The target is a bacterial HNH domain-containing protein.

Target sequence: MPCQLCQRPVDDLTEHHLVPRQHTRRRQLPTSETVLLCRPCHKQIHTLFDNHTLARDLNTLEQLQAEPKLQTFVAWVRKQQPHKRVRSYR

Starting minibinder sequence: SEYDFSDLPPEIFIMYLVGWLIGDDDESEEELRSFEESALRAVNSGALKFSKELKAMAKKKIKEAMKKSKNPKKVAIAKRILRRILAQ

Computed backbone of the complex, before any changes:
């Protein structure tokens, strides 16, 4: 079950609506399909692009995968060691 | 540390830090310290190089994110990182 953007095999995948829920809700449309992303990839998308841009230009997985700033980020994140949560003293 | 920011273009690093500041993840103290250590190492070594224009972008974007952040520990870390970026 790898992240659909960066392809890292992580345990904690999140759902990204290809069309932001704010956009579909305002237009009284059904929620869009989702893709499974790791938290870094999901956060980076919403940090780089507003909901209007996502709905207009980046509303398919293929479009997200082709986006140059995301490709640069993905190349970097793939080089990072998987983060493991270490429980601290209780 | 677990992060190596040396290969990340500075513009993308700025936006990653913005997302990290605003995010609602429940990072441990060790994870927060590791993030700061890795970021400061990349800035201090010159691996992340900030032009005048990138310093202006960092100041604007990171300060906006600090206002939105609900995590005062992350805000404190981001302030220290921004100070070192601007001092470069």
């Amino acid at each position: 079950m790898p992240c659909q953007l960066c392809q890292r095999p992580v345990d904690d995948l999140t759902e990204h609506h290809l069309v932001p829920r704010q956009h579909t809700r305002r237009r009284q449309l059904p929620t869009s399909e989702t893709v499974l992303l790791c938290r870094p990839c999901h956060k980076q998308i919403h940090t780089l692009f507003d909901n209007h841009t996502l709905a207009r230009d980046l509303n398919t997985l293929e479009q997200l995968q082709a986006e140059p700033k995301l490709q640069t980020f993905v190349a970097w994140v793939r080089k990072q060691q998987p983060h493991k949560r270490v429980r601290s003293y209780r | 540390s677990e992060y190596d920011f040396s290969d990340l273009p500075p513009e993308i690093f700025i936006m990653y830090l913005v997302g990290w500041l605003i995010g609602d993840d429940d990072e441990s103290e060790e994870e927060l310290r590791s993030f700061e250590e890795s970021a400061l190492r990349a800035v201090n070594s010159g691996a992340l190089k900030f032009s005048k224009e990138l310093k202006a972008m960092a100041k604007k974007k990171i300060k906006e994110a600090m206002k939105k952040s609900k995590n005062p520990k992350k805000v404190a870390i981001a302030k220290r990182i921004l100070r070192r970026i601007l001092a470069q």

Every structure and every effect on binding described here was computed, not measured.

## Trial 1: Glu2Asp and Phe5His

Together, Glu2Asp and Phe5His were predicted to weaken binding greatly. Both sat in the binder's opening loop, where position 2 only grazed target Gln80 before and after. His5 still lay against target Trp76, but binder Asp7 lost its salt bridge to target Lys79. The smaller, more polar ring may have suited Trp76 less well, although neither change was tested alone.

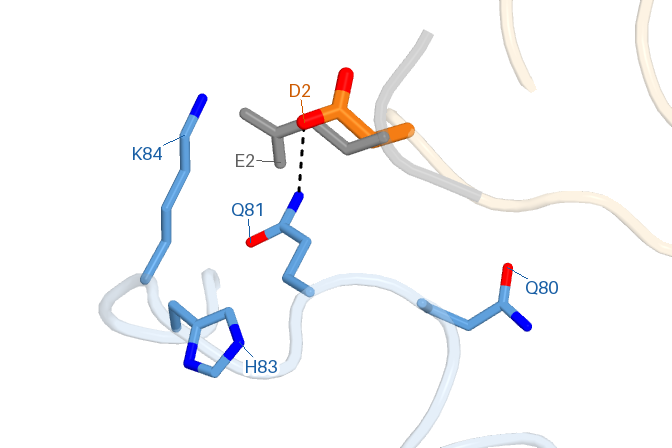
Glu2Asp near target Gln80 and Lys84, with the old side chain gray, the new one orange and target residues blue. Dashes in these pictures mark polar contacts in a single prediction; a bond that most other predictions lack is treated as absent in the text.

## Trial 2: Asp7Gln

Asp7Gln was expected to reduce affinity. The loop aspartate had paired with target Lys79, whereas neutral glutamine merely brushed target Trp76. Losing the negative charge was the likely cost.

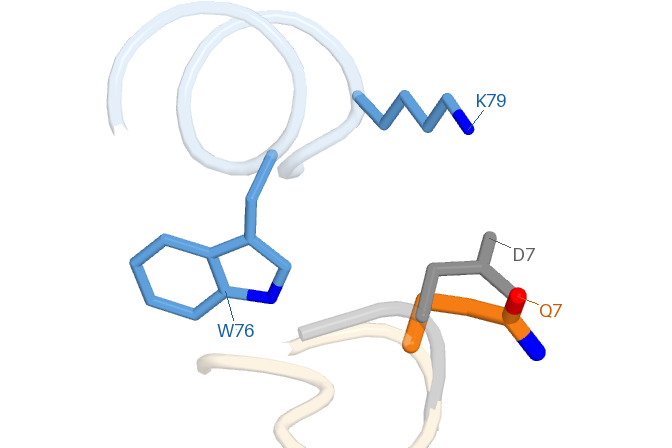
Asp7Gln with target Trp76 and Lys79.

## Trial 3: Leu8Ile

Leu8Ile left predicted binding about the same. Either hydrophobic side chain rested on target Trp76 from the loop. Nearby, binder Ile12 traded contact with target Lys69 for Thr72, and binder Glu11 lost its salt bridge to Lys69. The starting design remained the running best.

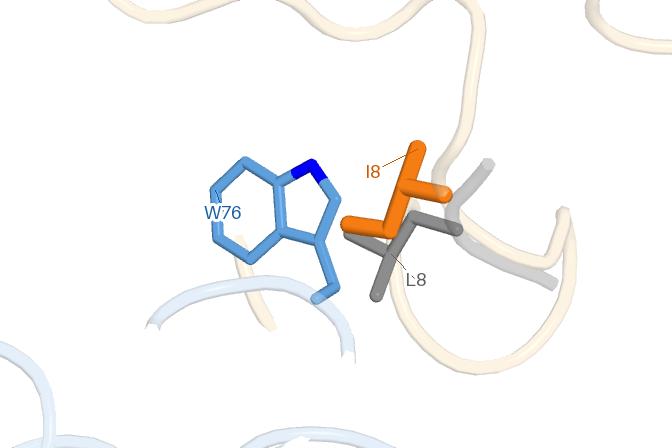
Leu8Ile beside target Trp76.

## Trial 4: Asp4Trp and Asp26Asn

The loop changes Asp4Trp and Asp26Asn were predicted to destabilize the complex. Asp4 had made backbone hydrogen bonds to target Trp76 and Gln80; tryptophan kept the first but only leaned on Gln80. Position 26 lost its faint contact with target Arg85. The binder also shifted and lost the salt bridge to target Lys79, and either change could have been responsible.

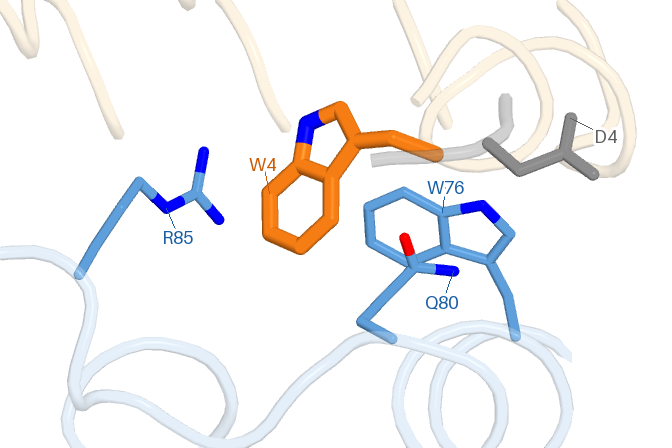
Asp4Trp with target Trp76, Gln80 and Arg85.

## Trial 5: Gly19Lys and Glu31Leu

A large drop in affinity was expected from Gly19Lys with Glu31Leu. Gly19, in the binder's first helix, had just reached target Lys43 and Thr47, while Glu31, in the second, had touched and hydrogen-bonded to target His83. The variant could not be placed reliably on the target. Crowding, charge repulsion or the removal of that hydrogen bond might have contributed.

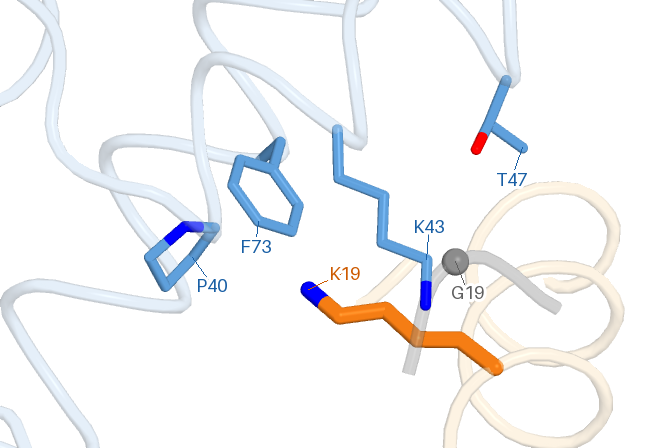
Gly19Lys with target Pro40, Lys43, Thr47 and Phe73.

## Trial 6: Phe5Gln and Pro9Gln

Phe5Gln and Pro9Gln were predicted to destabilize the complex severely. These loop residues had covered target Trp76 and Thr72, respectively, and with glutamines in their place no dependable binding arrangement emerged. Flexible, polar side chains were probably poor substitutes for the two nonpolar rings.

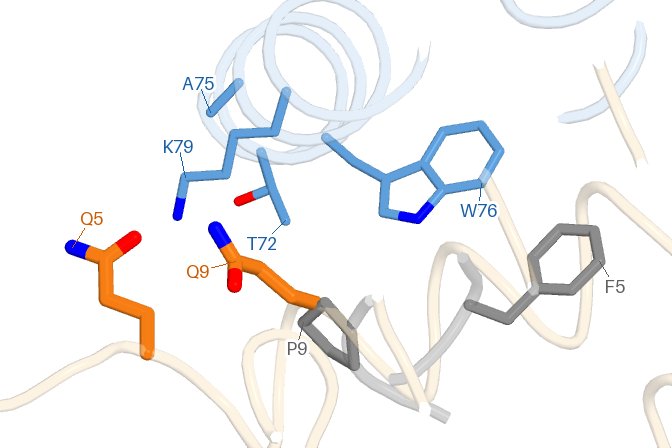
Pro9Gln and Phe5Gln with target Thr72, Ala75, Trp76 and Lys79.

## Trial 7: Gly19Asn

On its own, Gly19Asn was predicted to weaken binding. The binder moved, taking position 19 from target Lys43 and Thr47 to a light contact with the target's tail, Arg87 through Arg90. Binder Ser1 and Tyr3 reached target Lys84, but Tyr3 left target Trp76, and binder Glu11 and Ile12 left target Lys69. Along with trial 5, this suggested that the original arrangement had little room for a side chain here.

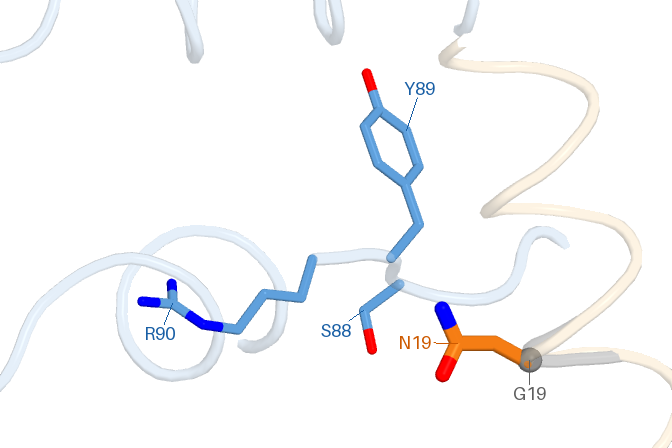
Gly19Asn near target Ser88, Tyr89 and Arg90, with the old binder overlaid on the new pose.

## Trial 8: Asp4Glu

Lengthening a loop side chain through Asp4Glu was expected to reduce affinity. The charge and the backbone hydrogen bonds to target Trp76 and Gln80 were preserved, so the contacts did not explain the loss.

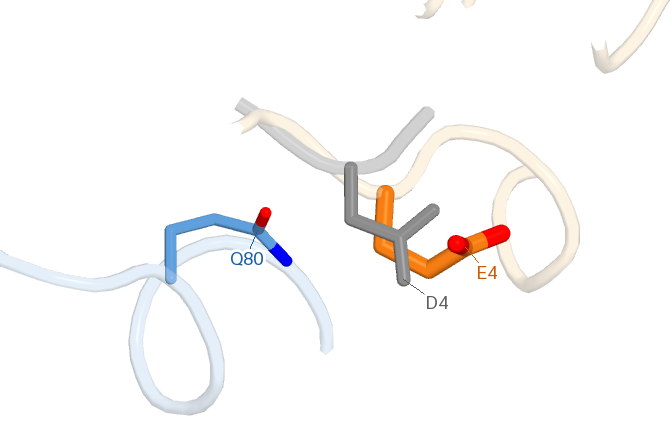
Asp4Glu beside target Gln80.

## Trial 9: Asp7Trp

With Asp7Trp, the complex was predicted to be less stable. Tryptophan spread over target Ala75, Trp76 and Lys79 but could not form aspartate's salt bridge. The binder shifted, and its Asp25 also separated from target Arg39. The added packing apparently did not repay the lost charge pairs, and the starting design was still the running best.

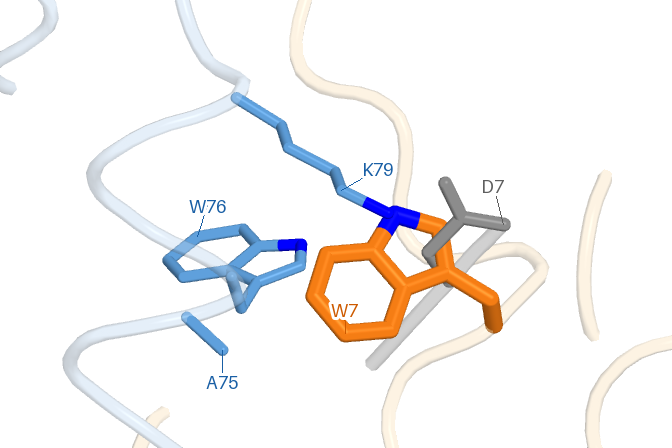
Asp7Trp with target Ala75, Trp76 and Lys79.

## Trial 10: Met15Pro and Arg33Glu

Met15Pro with Arg33Glu was predicted to strengthen binding, and the variant became the running best. In the first helix, proline kept methionine's contacts with target Thr47 and Leu48. Binder Ile12 and Tyr16 gained backbone hydrogen bonds to target Gln44, while the Glu11 salt bridge to target Lys69 disappeared. Position 33, in the second helix, had no lasting target contact either way.

Proline usually disrupts helices, but near the start of this one it may have helped present the backbone to Gln44. The added negative charge could also have suited this basic target, so neither change could be credited alone.

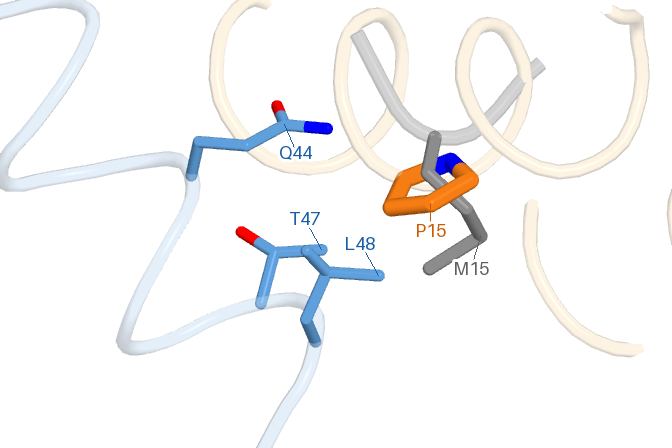
Met15Pro with target Gln44, Thr47 and Leu48.

## Trial 11: Glu2Asn and Pro15Asn

Glu2Asn and Pro15Asn were expected to reduce affinity relative to the new running best. Position 2 lost a glancing contact with target Lys84. Asn15 stayed against target Thr47 and Leu48 and added a backbone hydrogen bond to Thr47. Binder Lys61 also bonded to Thr47's backbone, and binder Glu11 regained target Lys69. These gains left the outcome unexplained, though proline's rigidity may have been missed.

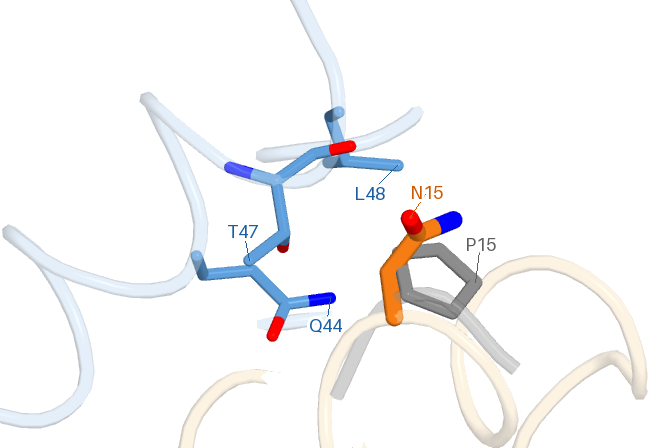
Pro15Asn with target Gln44, Thr47 and Leu48.

## Trial 12: Phe5Leu and Pro9Gln

Predicted binding weakened sharply with Phe5Leu and Pro9Gln. Where the original loop residues had met target Trp76 and Thr72, the variant yielded no trustworthy placement. Keeping position 5 hydrophobic was thus not enough when Pro9 was also replaced.

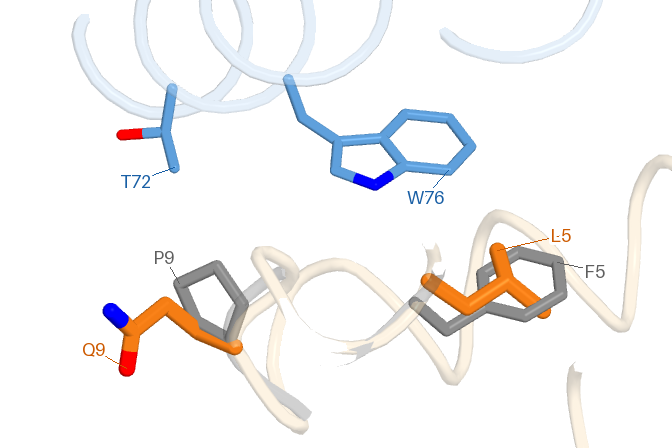
Phe5Leu and Pro9Gln near target Thr72 and Trp76, with the variant overlaid on the earlier design's pose.

## Trial 13: Glu2Tyr and Asp4Ser

Glu2Tyr with Asp4Ser made little difference to expected affinity, and neither was kept. Tyr2 settled against target Lys84, which glutamate had only skimmed, and Ser4 retained the backbone hydrogen bonds to target Trp76 and Gln80. Given the glutamate and tryptophan variants, shortness may have mattered more than charge at position 4.

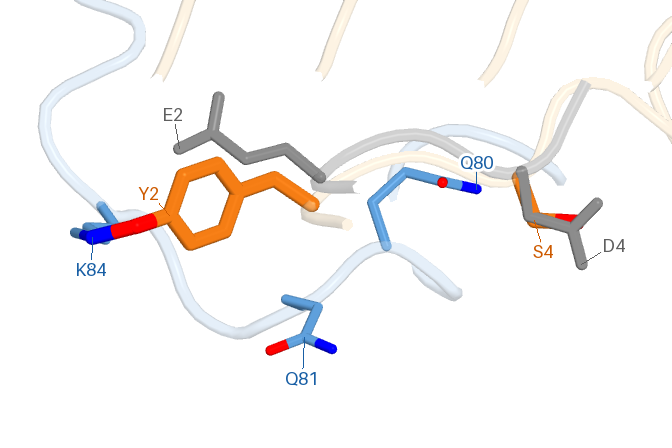
Glu2Tyr and Asp4Ser with target Gln80, Gln81 and Lys84.

## Trial 14: Tyr16Phe and Gly23Ser

Tyr16Phe and Gly23Ser were predicted to stabilize the complex, and both were carried forward. In the first helix, Phe16 preserved the packing on target Phe73 and Trp76 and the backbone hydrogen bond to target Gln44. Ser23, in the following loop, rested on target Lys43, which glycine had scarcely reached. Binder Tyr3 also gained contact with target Gln80. Removing a hydroxyl from an aromatic patch, filling space beside Lys43, or both could have helped.

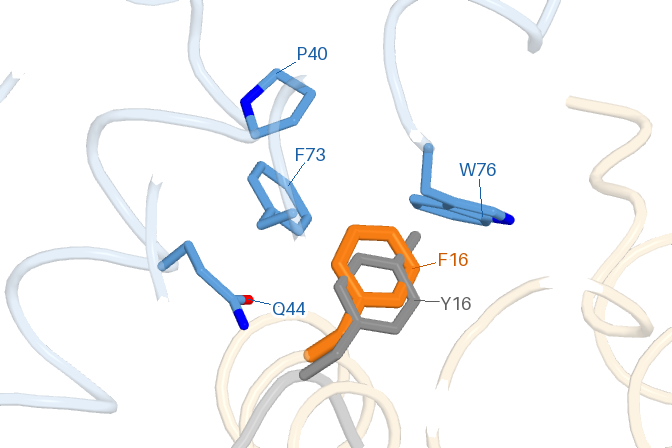
Tyr16Phe with target Pro40, Gln44, Phe73 and Trp76.

## Trial 15: Ile12Leu

Ile12Leu was expected to enhance affinity and joined the running best. From the first helix, leucine kept the backbone hydrogen bond to target Gln44 and the packing on target Lys69, Thr72 and Phe73, while also reaching Leu48. Binder Phe16 gained packing on Gln44, though binder Val18 left target Thr47. Leucine branches farther from the backbone than isoleucine, which probably let it fill this largely nonpolar site better.

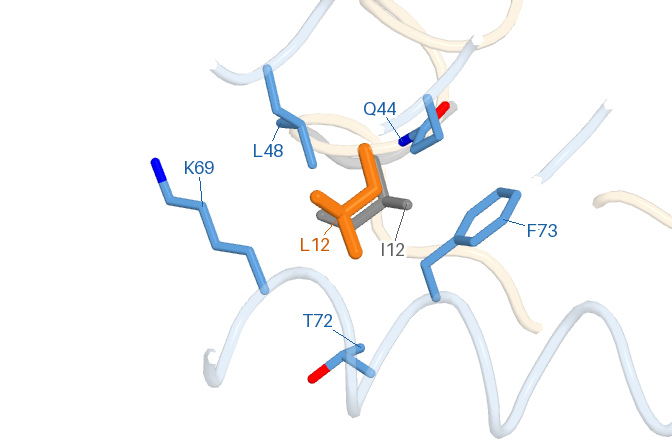
Ile12Leu among target Gln44, Leu48, Lys69, Thr72 and Phe73.

## Trial 16: Phe5Gln and Asp25Glu

The combination of Phe5Gln and Asp25Glu was predicted to weaken binding greatly. Glu25 kept the loop's salt bridges to target Arg39 and Lys43, added one to Arg85 and packed on Arg39. However, Gln5 hardly touched target Trp76, and binder Phe16 lost its hydrogen bond and packing with target Gln44. Losing Phe5 seemed the likelier cause, though it was not isolated.

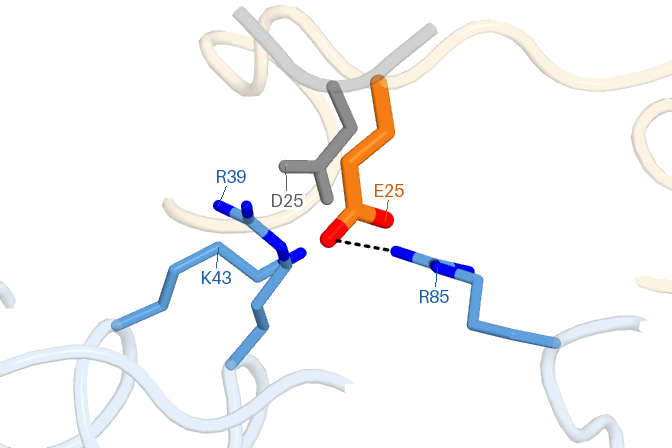
Asp25Glu with target Arg39, Lys43 and Arg85.

## Trial 17: Asp7Ala and Asp25Ser

Lower affinity was expected with Asp7Ala and Asp25Ser. These loop changes removed the salt bridges to target Lys79, Arg39 and Lys43. Ala7 only grazed target Trp76, and Ser25 made no consistent contact. The binder shifted and its Phe16 stopped packing on target Gln44, suggesting that the charge pairs had helped hold it in place.

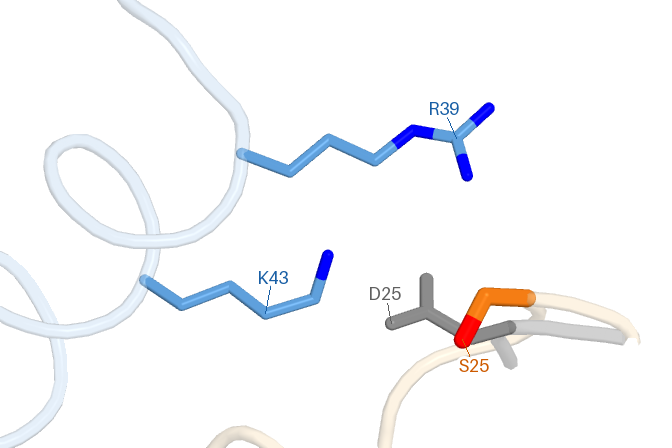
Asp25Ser with target Arg39 and Lys43.

## The final design

The best design overall came from trial 15 and carried Ile12Leu, Met15Pro, Tyr16Phe, Gly23Ser and Arg33Glu. It was predicted to bind far more strongly than the starting design, with a confidently modelled interface.

Final sequence: SEYDFSDLPPELFIPFLVGWLISDDDESEEELESFEESALRAVNSGALKFSKELKAMAKKKIKEAMKKSKNPKKVAIAKRILRRILAQ

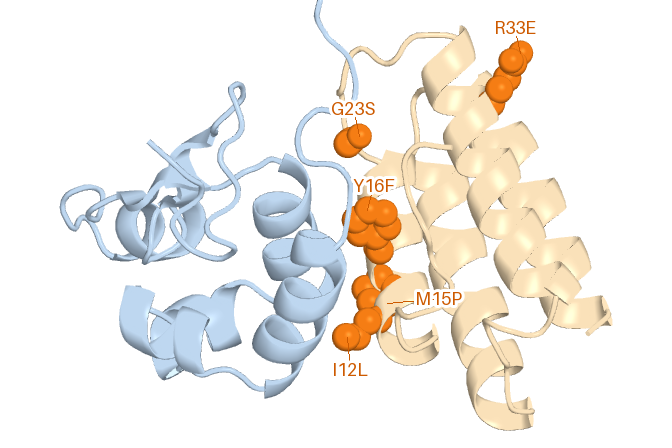
The final complex, with the target pale blue, the binder pale orange and side chains that differ from the start as orange spheres.

## What this target wants from a binder

The predictions favored nonpolar coverage of target Trp76, Phe73, Thr72, Leu48 and Thr47. The binder's opening loop supplied Tyr3, Phe5, Leu8 and Pro9, with isoleucine tolerated at position 8. Its first helix did best with Leu12, compact Pro15 and aromatic Phe16, whose backbones hydrogen-bonded to target Gln44 or Thr47.

Around that core, the predictions favored acidic residues at binder position 7, facing target Lys79, and position 25, facing target Arg39 and Lys43. Short side chains suited position 4, whose backbone bonded to target Trp76 and Gln80, and position 23, beside Lys43.

They argued against neutralizing Asp7, enlarging Gly19 or Asp4, and replacing Phe5 or Pro9, although those last two were only changed in pairs of substitutions. Extra contacts did not ensure better predicted binding, especially when the core packing or the flanking salt bridges were lost.